Client: How does a small helical binder hold a surface where a few greasy side chains lie among many charged ones? My target is the protein with UniProt accession B1L550.

Target sequence: MRLPEELLERARDIHSEAPSHRIKLDRVGSFGLKVPVEFKGFLLLAEADVWVSLPEGRRGVDLSRQVEAIYELSNPPKDPFSLCREAAISLLEKLNYADSSGVSIRFDAPLQDGESLKYYGVEISSIASDEIINKIRVEILGMTACPCTAELIRAYKSSEIAATHTQRSLGILEVSTKAEHPDPDKLASIIERAMSSPLRTYTKRPDEGGLVIRSLSNARLAEDVVREMIHLFLEEFGHLPEDTHILAAVRSMESVHMHDIYAERSFSLDEIRKEISSH

Starting minibinder: DPVEEARKYFLEAIKLILEALRLLRKGDVEEAAELYEEALELLEEALEIAIEAGNEELIKRIKRLIELVEKLIEKLEKKLKG

Predicted starting complex, target first:
């Protein structure tokens, strides 16, 4: 059933009224929207959040226009970065009372793994106001091997590395910049190269043995994984604007403990360069 | 580096679009239209550079933003005529 459009002339526009309490809101949005995206030849289901700021003199946001802003741009499917940026701009155009808008898009990105695929987590966002700020978070699992236990076992047998505990570790890189979003595959590669070994979708026994040996030969503390991520990030992305902000972190699900180990460093590019050059 | 110059033009065009939107909120329609046109000129120049460099991903992104700006200009031109 469709109501007569003539009613729009007689009904109050509740959203454009002043509120009883004149308090601005930072984010008023529609969250958990399902959108299709095209990423590196794959058609993926993504989840999107859209929002705008709301000034203290406006009672509500036109939520249907908010959803319209992203859905009009999502068919036919396009790459998530263009969708994110364009939707953030369209939100400000359609909701002209807002002084800022935001769009977040989350998906699992495919990554080639021999003859198969594996997946890693991606969340991108674009925040538009006087300028646009682009943020990307990448999460990927790798394998870490404990160097402390490896050294103890080596000393016990007076031999090369024989054993240590290995575990899955979640690596995280998050980048906030005025430049375009960094390539998520490059961020995932940085995380994997910082680990003791990458994880595979599946292996046969000879390959599994090789994977474990690789991780033992490349045993690293969680702290040193974070340091290596930062080093590799600077090699690949040191050209980004100096006020680019990065978070590098590892959460290691230590196989011999009831709890996880966590290491993290956040910094701007100008900040970390000064720190490194002082030594 | 031509690709980095094209990226700079792309980002500057976004800043002009955002400034145009801010001017529209204040009712400065003609000045906003000028900024949209300036943004389009930057994007067209960035596109030529990206095509010459053969950077397919940058080409695609520039073309999509051009399409958005063209829609914004068309919408604004209807307001000026009315």
């Amino acid at each position: 059933m469709r109501l007569p459009e003539e009613l729009l002339e007689r009904a109050r526009d509740i959203h454009s009224e002043a509120p009883s309490h004149r308090i601005k809101l930072d984010r008023v949005g529609s969250f958990g929207l399902k959108v299709p995206v095209e990423f590196k030849g794959f058609l993926l289901l993504a989840e999107a959040d859209v929002w705008v700021s709301l000034p203290e003199g406006r009672r509500g946001v036109d939520l249907s226009r908010q959803v319209e802003a992203i859905y009009e741009l999502s068919n036919p499917p396009k790459d998530p970065f263009s969708l994110c940026r364009e939707a953030a701009i369209s939100l400000l155009e359609k909701l002209n009372y807002a002084d800022s808008s935001g769009v977040s898009i989350r998906f699992d990105a495919p990554l080639q793994d021999g003859e198969s695929l594996k997946y890693y987590g991606v969340e991108i966002s674009s925040i538009a106001s006087d300028e646009i700020i682009n943020k990307i978070r990448v999460e990927i699992l790798g394998m870490t091997a404990c160097p402390c236990t490896a050294e103890l076992i080596r000393a016990y047998k007076s031999s090369e590395i024989a054993a240590t505990h290995t575990q899955r570790s979640l690596g995280i890189l998050e980048v906030s910049t005025k430049a375009e979003h960094p390539d998520p595959d490059k961020l995932a590669s940085i995380i994997e190269r910082a680990m003791s070994s990458p994880l595979r979708t599946y292996t046969k026994r000879p390959d599994e043995g090789g994977l474990v040996i690789r991780s033992l030969s490349n045993a690293r503390l969680a702290e040193d994984v974070v340091r290596e991520m930062i080093h590799l990030f600077l090699e690949e992305f040191g050209h980004l604007p100096e006020d680019t902000h990065i978070l590098a972190a590892v959460r290691s699900m230590e196989s011999v403990h009831m709890h996880d180990i966590y290491a993290e460093r956040s910094f701007s590019l100008d900040e970390i360069r000064k720190e490194i050059s002082s030594h | 580096d031509p690709v980095e110059e094209a990226r700079k033009y792309f980002l500057e065009a976004i800043k002009l679009i955002l400034e145009a939107l801010r001017l529209l909120r204040k009712g400065d329609v003609e000045e906003a239209a000028e900024l949209y046109e300036e943004a389009l000129e930057l994007l067209e120049e960035a596109l030529e550079i990206a095509i010459e460099a053969g950077n397919e991903e940058l080409i695609k992104r520039i073309k999509r933003l051009i399409e958005l700006v063209e829609k914004l200009i068309e919408k604004l031109e209807k307001k000026l005529k009315g």

Consultant: It has to cover the exposed carbon while accommodating the charges. Here binder helices 1 and 3 meet the target's I89 and I132, amid its D79, R85, E93 and E180. All structures and binding changes we discuss are computed, with none measured at the bench.

Client: Would the binder swap L11M tighten or loosen the grip on the target?

Consultant: Neither, the prediction suggests. Leucine in helix 1 rests on target A179, and the longer methionine also reaches E180, without evident benefit. The starting design stays.

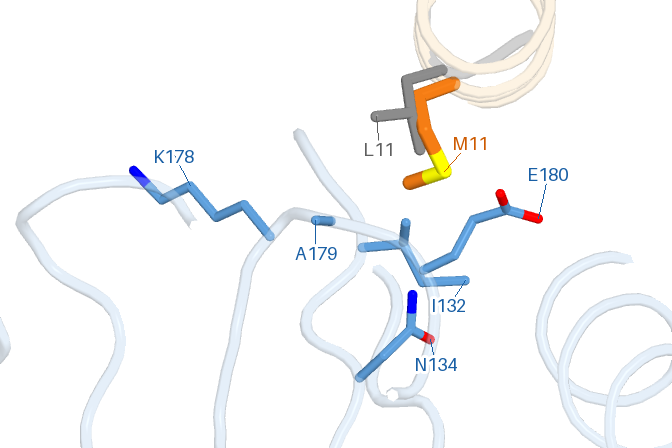
Binder swap L11M near target A179 and E180, with the old side chain gray, the new one orange and target residues blue. The close-ups each come from a single predicted structure, whose polar contacts are dashed; the text goes by what most predictions agree on, which may be fewer bonds.

Client: Does F10R compromise recognition of the target?

Consultant: Yes, predicted recognition suffers badly. The helix 1 phenylalanine lies against target R85 and E180. Arginine forms a salt bridge with E180 but puts positive charge beside R85. That repulsion and the missing ring probably outweigh the new pairing, so F10 stays.

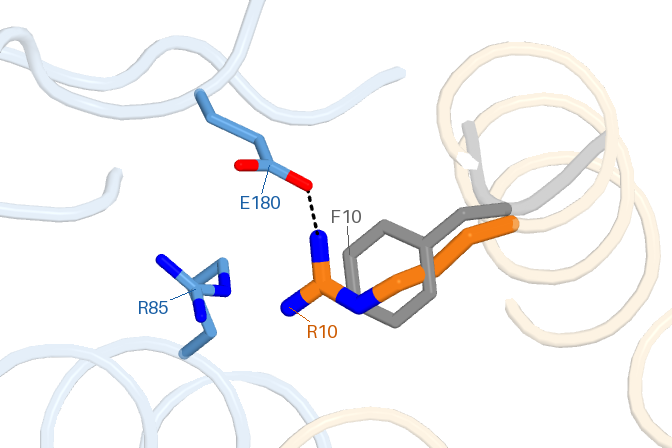
Binder swap F10R beside target R85 and E180.

Client: Tighter or looser binding after F10Y?

Consultant: Neither, really, as modelled. Tyrosine keeps a ring against target R85 and adds a hydrogen bond to it, but leaves E180. This position seems to tolerate another aromatic far better than a positive charge. The swap is set aside.

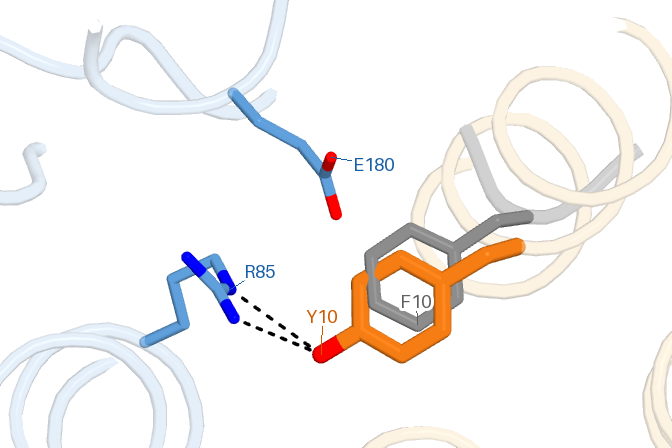
Binder swap F10Y beside target R85 and E180.

Client: Would R7W strengthen or weaken the grip?

Consultant: Neither is expected. In helix 1, arginine's salt bridge with target E180 gives way to tryptophan's packing and hydrogen bond there. It looks like an even trade, and the starting design stands.

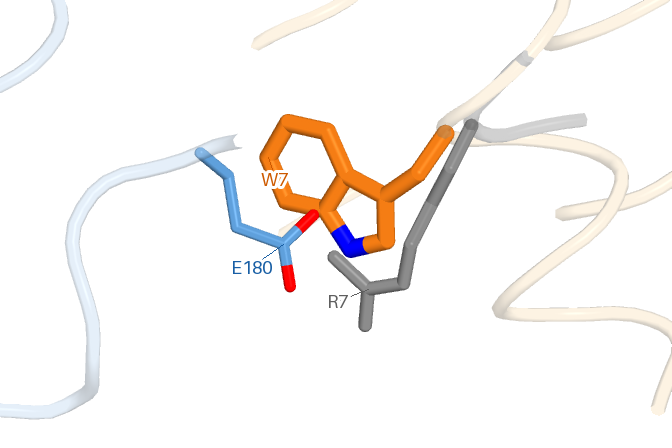
Binder swap R7W next to target E180.

Client: Does R7W+R64L compromise recognition?

Consultant: No, predicted recognition improves, making this the best design so far. Binder W7 lies against target E180. In helix 3, L64 keeps the old arginine's contact with target K78 but gives up its salt bridge to D79, which binder R61 takes over. Since R7W alone changes little, R64L seems to matter, by itself or in partnership. Leucine may suit the carbon stem of K78 better than another positive side chain does.

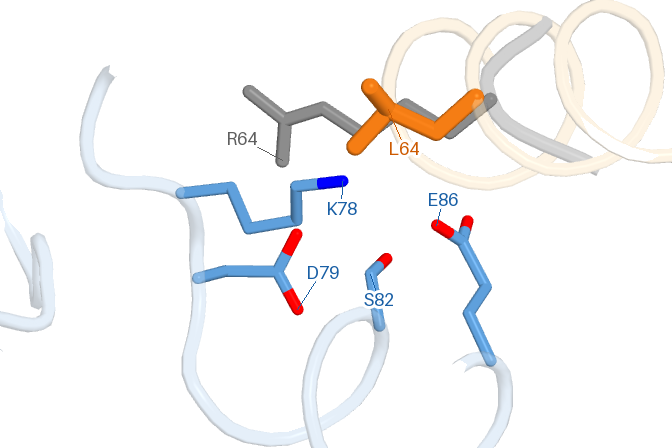
Binder swap R64L among target K78, D79, S82 and E86.

Client: With both carried forward, is binding tighter or looser after L11M+L35E?

Consultant: About the same, by prediction. Methionine again extends from target A179 to E180, while binder position 35, in helix 2, has no lasting target contact as either leucine or glutamate. Neither swap is kept.

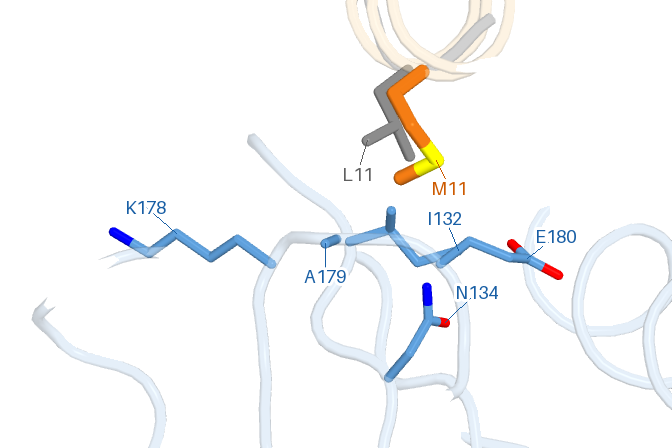
Binder swap L11M near target K178, A179 and E180.

Client: Would E4R tighten or loosen the hold?

Consultant: Likely neither, as computed. The helix 1 glutamate has no settled partner on the target, whereas arginine leans on target H239 and hydrogen-bonds to it. Binder R61 meanwhile loses its salt bridge to target E180, perhaps offsetting that. The design is unchanged.

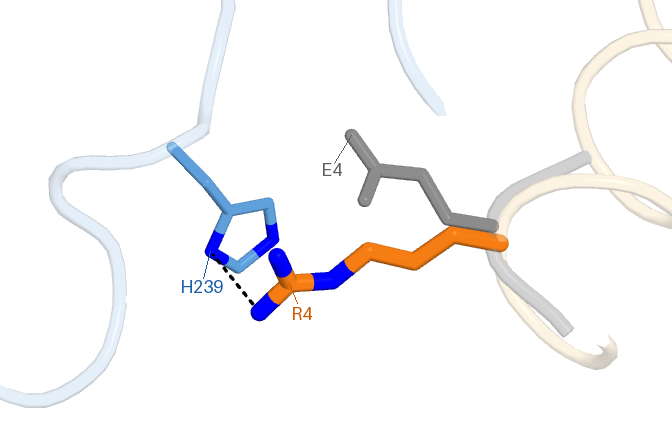
Binder swap E4R next to target H239.

Client: Is recognition compromised by E4R+L68M?

Consultant: No, it is predicted to improve, and both swaps join the best design so far. Binder R4 again finds target H239. In helix 3, leucine covers target E86 and I89, and flexible methionine spreads to S90 as well. E4R alone is neutral, so that wider coverage may help, possibly only alongside the arginine.

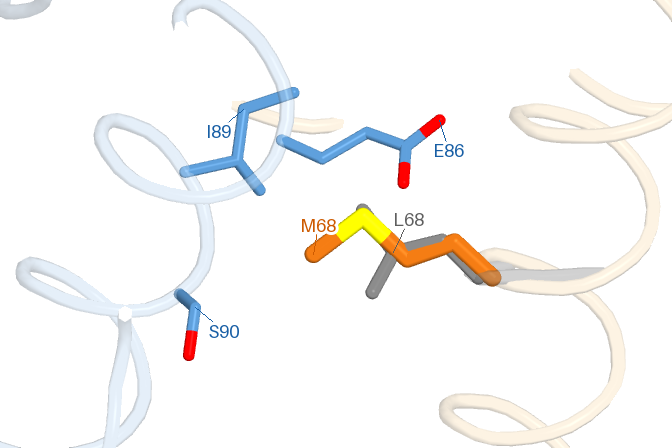
Binder swap L68M against target E86, I89 and S90.

Client: Tighter or looser after L11M+M68L?

Consultant: Neither, in the prediction. Restoring leucine gives up target S90, while binder M11 touches only target A179, as L11 does. The contacts don't explain why this costs nothing, and the result cautions against calling M68 essential. We keep L11 and M68.

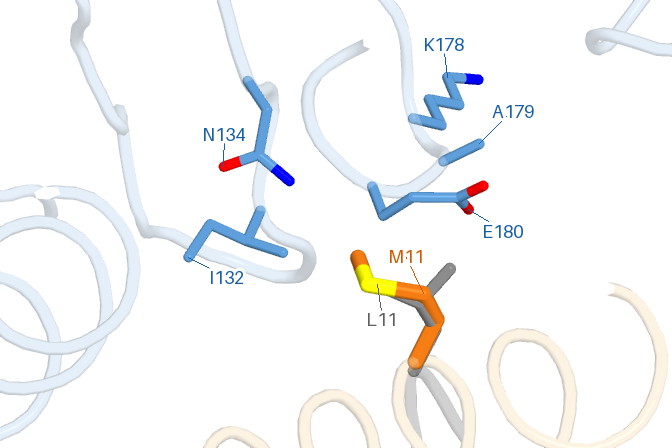
Binder swap L11M with target I132, N134 and A179 nearby.

Client: Would L65W firm up or slacken the grip?

Consultant: Slacken it greatly, by prediction. The helix 3 leucine only grazes target E86 and I89. With tryptophan the binder cannot be placed reliably, so there are no new contacts to interpret. The bulky ring may crowd the interface or disturb the binder's own packing. L65 stays.

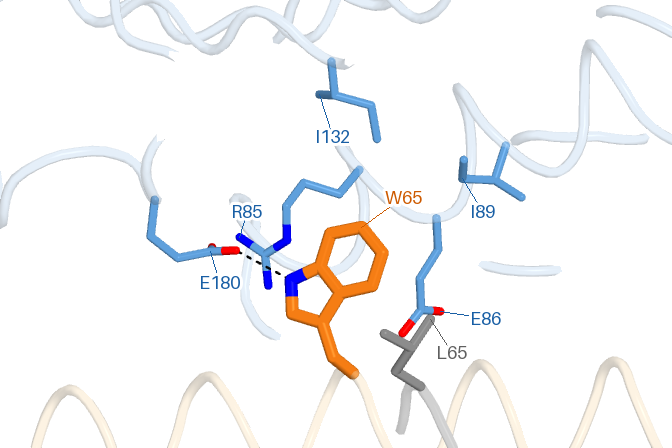
Binder swap L65W with target R85, E86, I89, I132 and E180.

Client: Does F10Y compromise recognition in the current design?

Consultant: No, modelled recognition is unaffected. Tyrosine retains phenylalanine's packing against target R85, and again adds a hydrogen bond. That alone earns it no place.

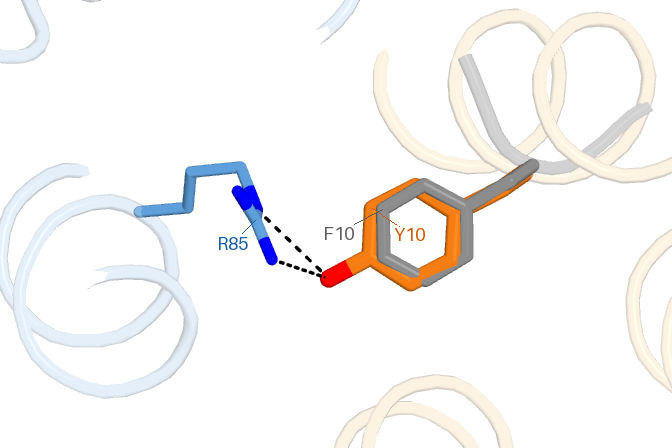
Binder swap F10Y next to target R85.

Client: Tighter or looser binding with L11M+L65M?

Consultant: No real shift is predicted. Binder M11 adds target E180 to A179, and M65 settles against target I89, which leucine merely brushes. A slim, flexible chain appears acceptable at binder position 65 where tryptophan is not, but this step is not carried forward.

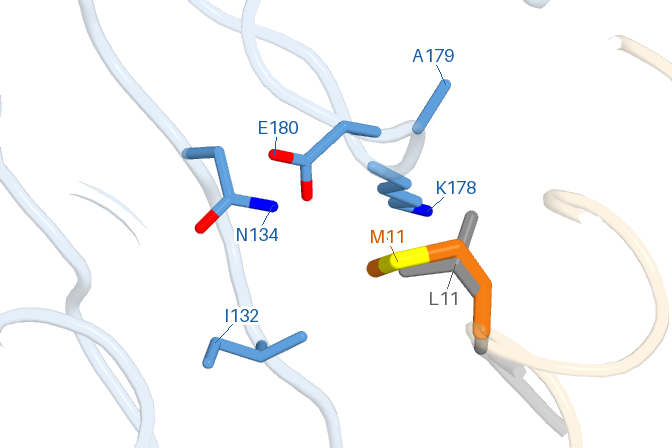
Binder swap L11M facing target K178, A179 and E180.

Client: Would F10Y+L11M tighten or loosen the grip?

Consultant: Tighten it, the prediction says, giving a new best design so far. Binder Y10 adds its hydrogen bond to the ring's contact with target R85, and M11 spans target A179 and E180, where leucine meets only A179. Further along helix 1, I14 gains target I89 and L21 gains target L92, though F10Y alone also brings those. Neither swap helps in earlier steps, so small effects may be adding up.

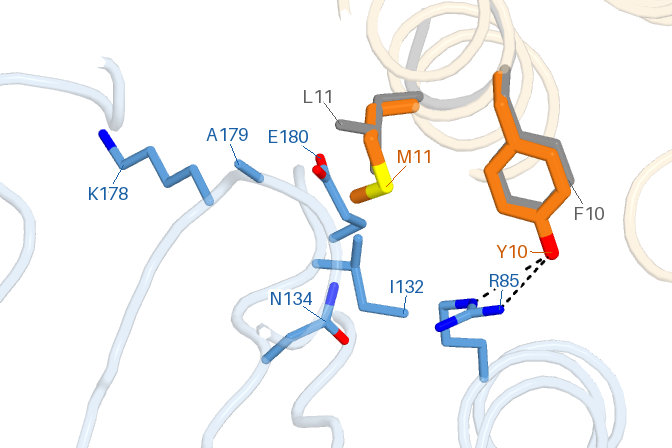
Binder swaps F10Y+L11M near target R85, A179 and E180.

Client: Does R4Y compromise recognition?

Consultant: No, predicted recognition holds steady. Tyrosine rests on target H239 as arginine does, with the hydrogen bond now going to the backbone. Positive charge therefore seems dispensable here, although R4 is retained.

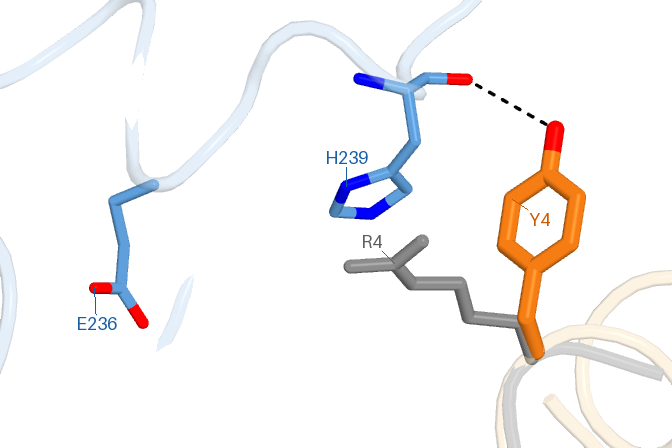
Binder swap R4Y near target E236 and H239.

Client: Which design is best overall?

Consultant: The one carrying E4R+R7W+F10Y+L11M+R64L+L68M. It is predicted to bind far better than the start, with a confidently modelled interface.

Final sequence: DPVREAWKYYMEAIKLILEALRLLRKGDVEEAAELYEEALELLEEALEIAIEAGNEELIKRIKLLIEMVEKLIEKLEKKLKG

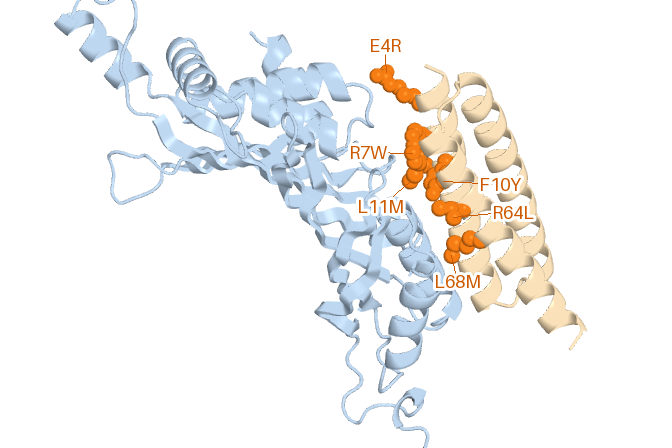
The whole final complex, with the target pale blue, the binder pale orange and side chains that differ from the start as orange spheres.

Client: So what does this target want from a binder?

Consultant: The predictions favor broad packing, even against charged residues, supported by polar contacts. On binder helix 1, that means aromatic W7 and Y10 around target R85, flexible M11 over target A179 and E180, and a side chain at position 4 that can pack and hydrogen-bond at target H239. On helix 3, they favor uncharged L64 against target K78, and methionine or perhaps leucine at position 68 over target E86 and I89.

The binder's I14, L18, L21 and L72 supply further nonpolar packing, while its R22, R25, R61 and K75 pair with target D130, D99, D79 and E93, respectively. No swap probes those positions, so their roles rest on the modelled structure alone.

The predictions argue against arginine at binder position 10, beside target R85, and against a bulky ring at binder position 65. They also favor judging swaps in combination, since every gain here comes from a pair that includes a swap with no clear effect alone.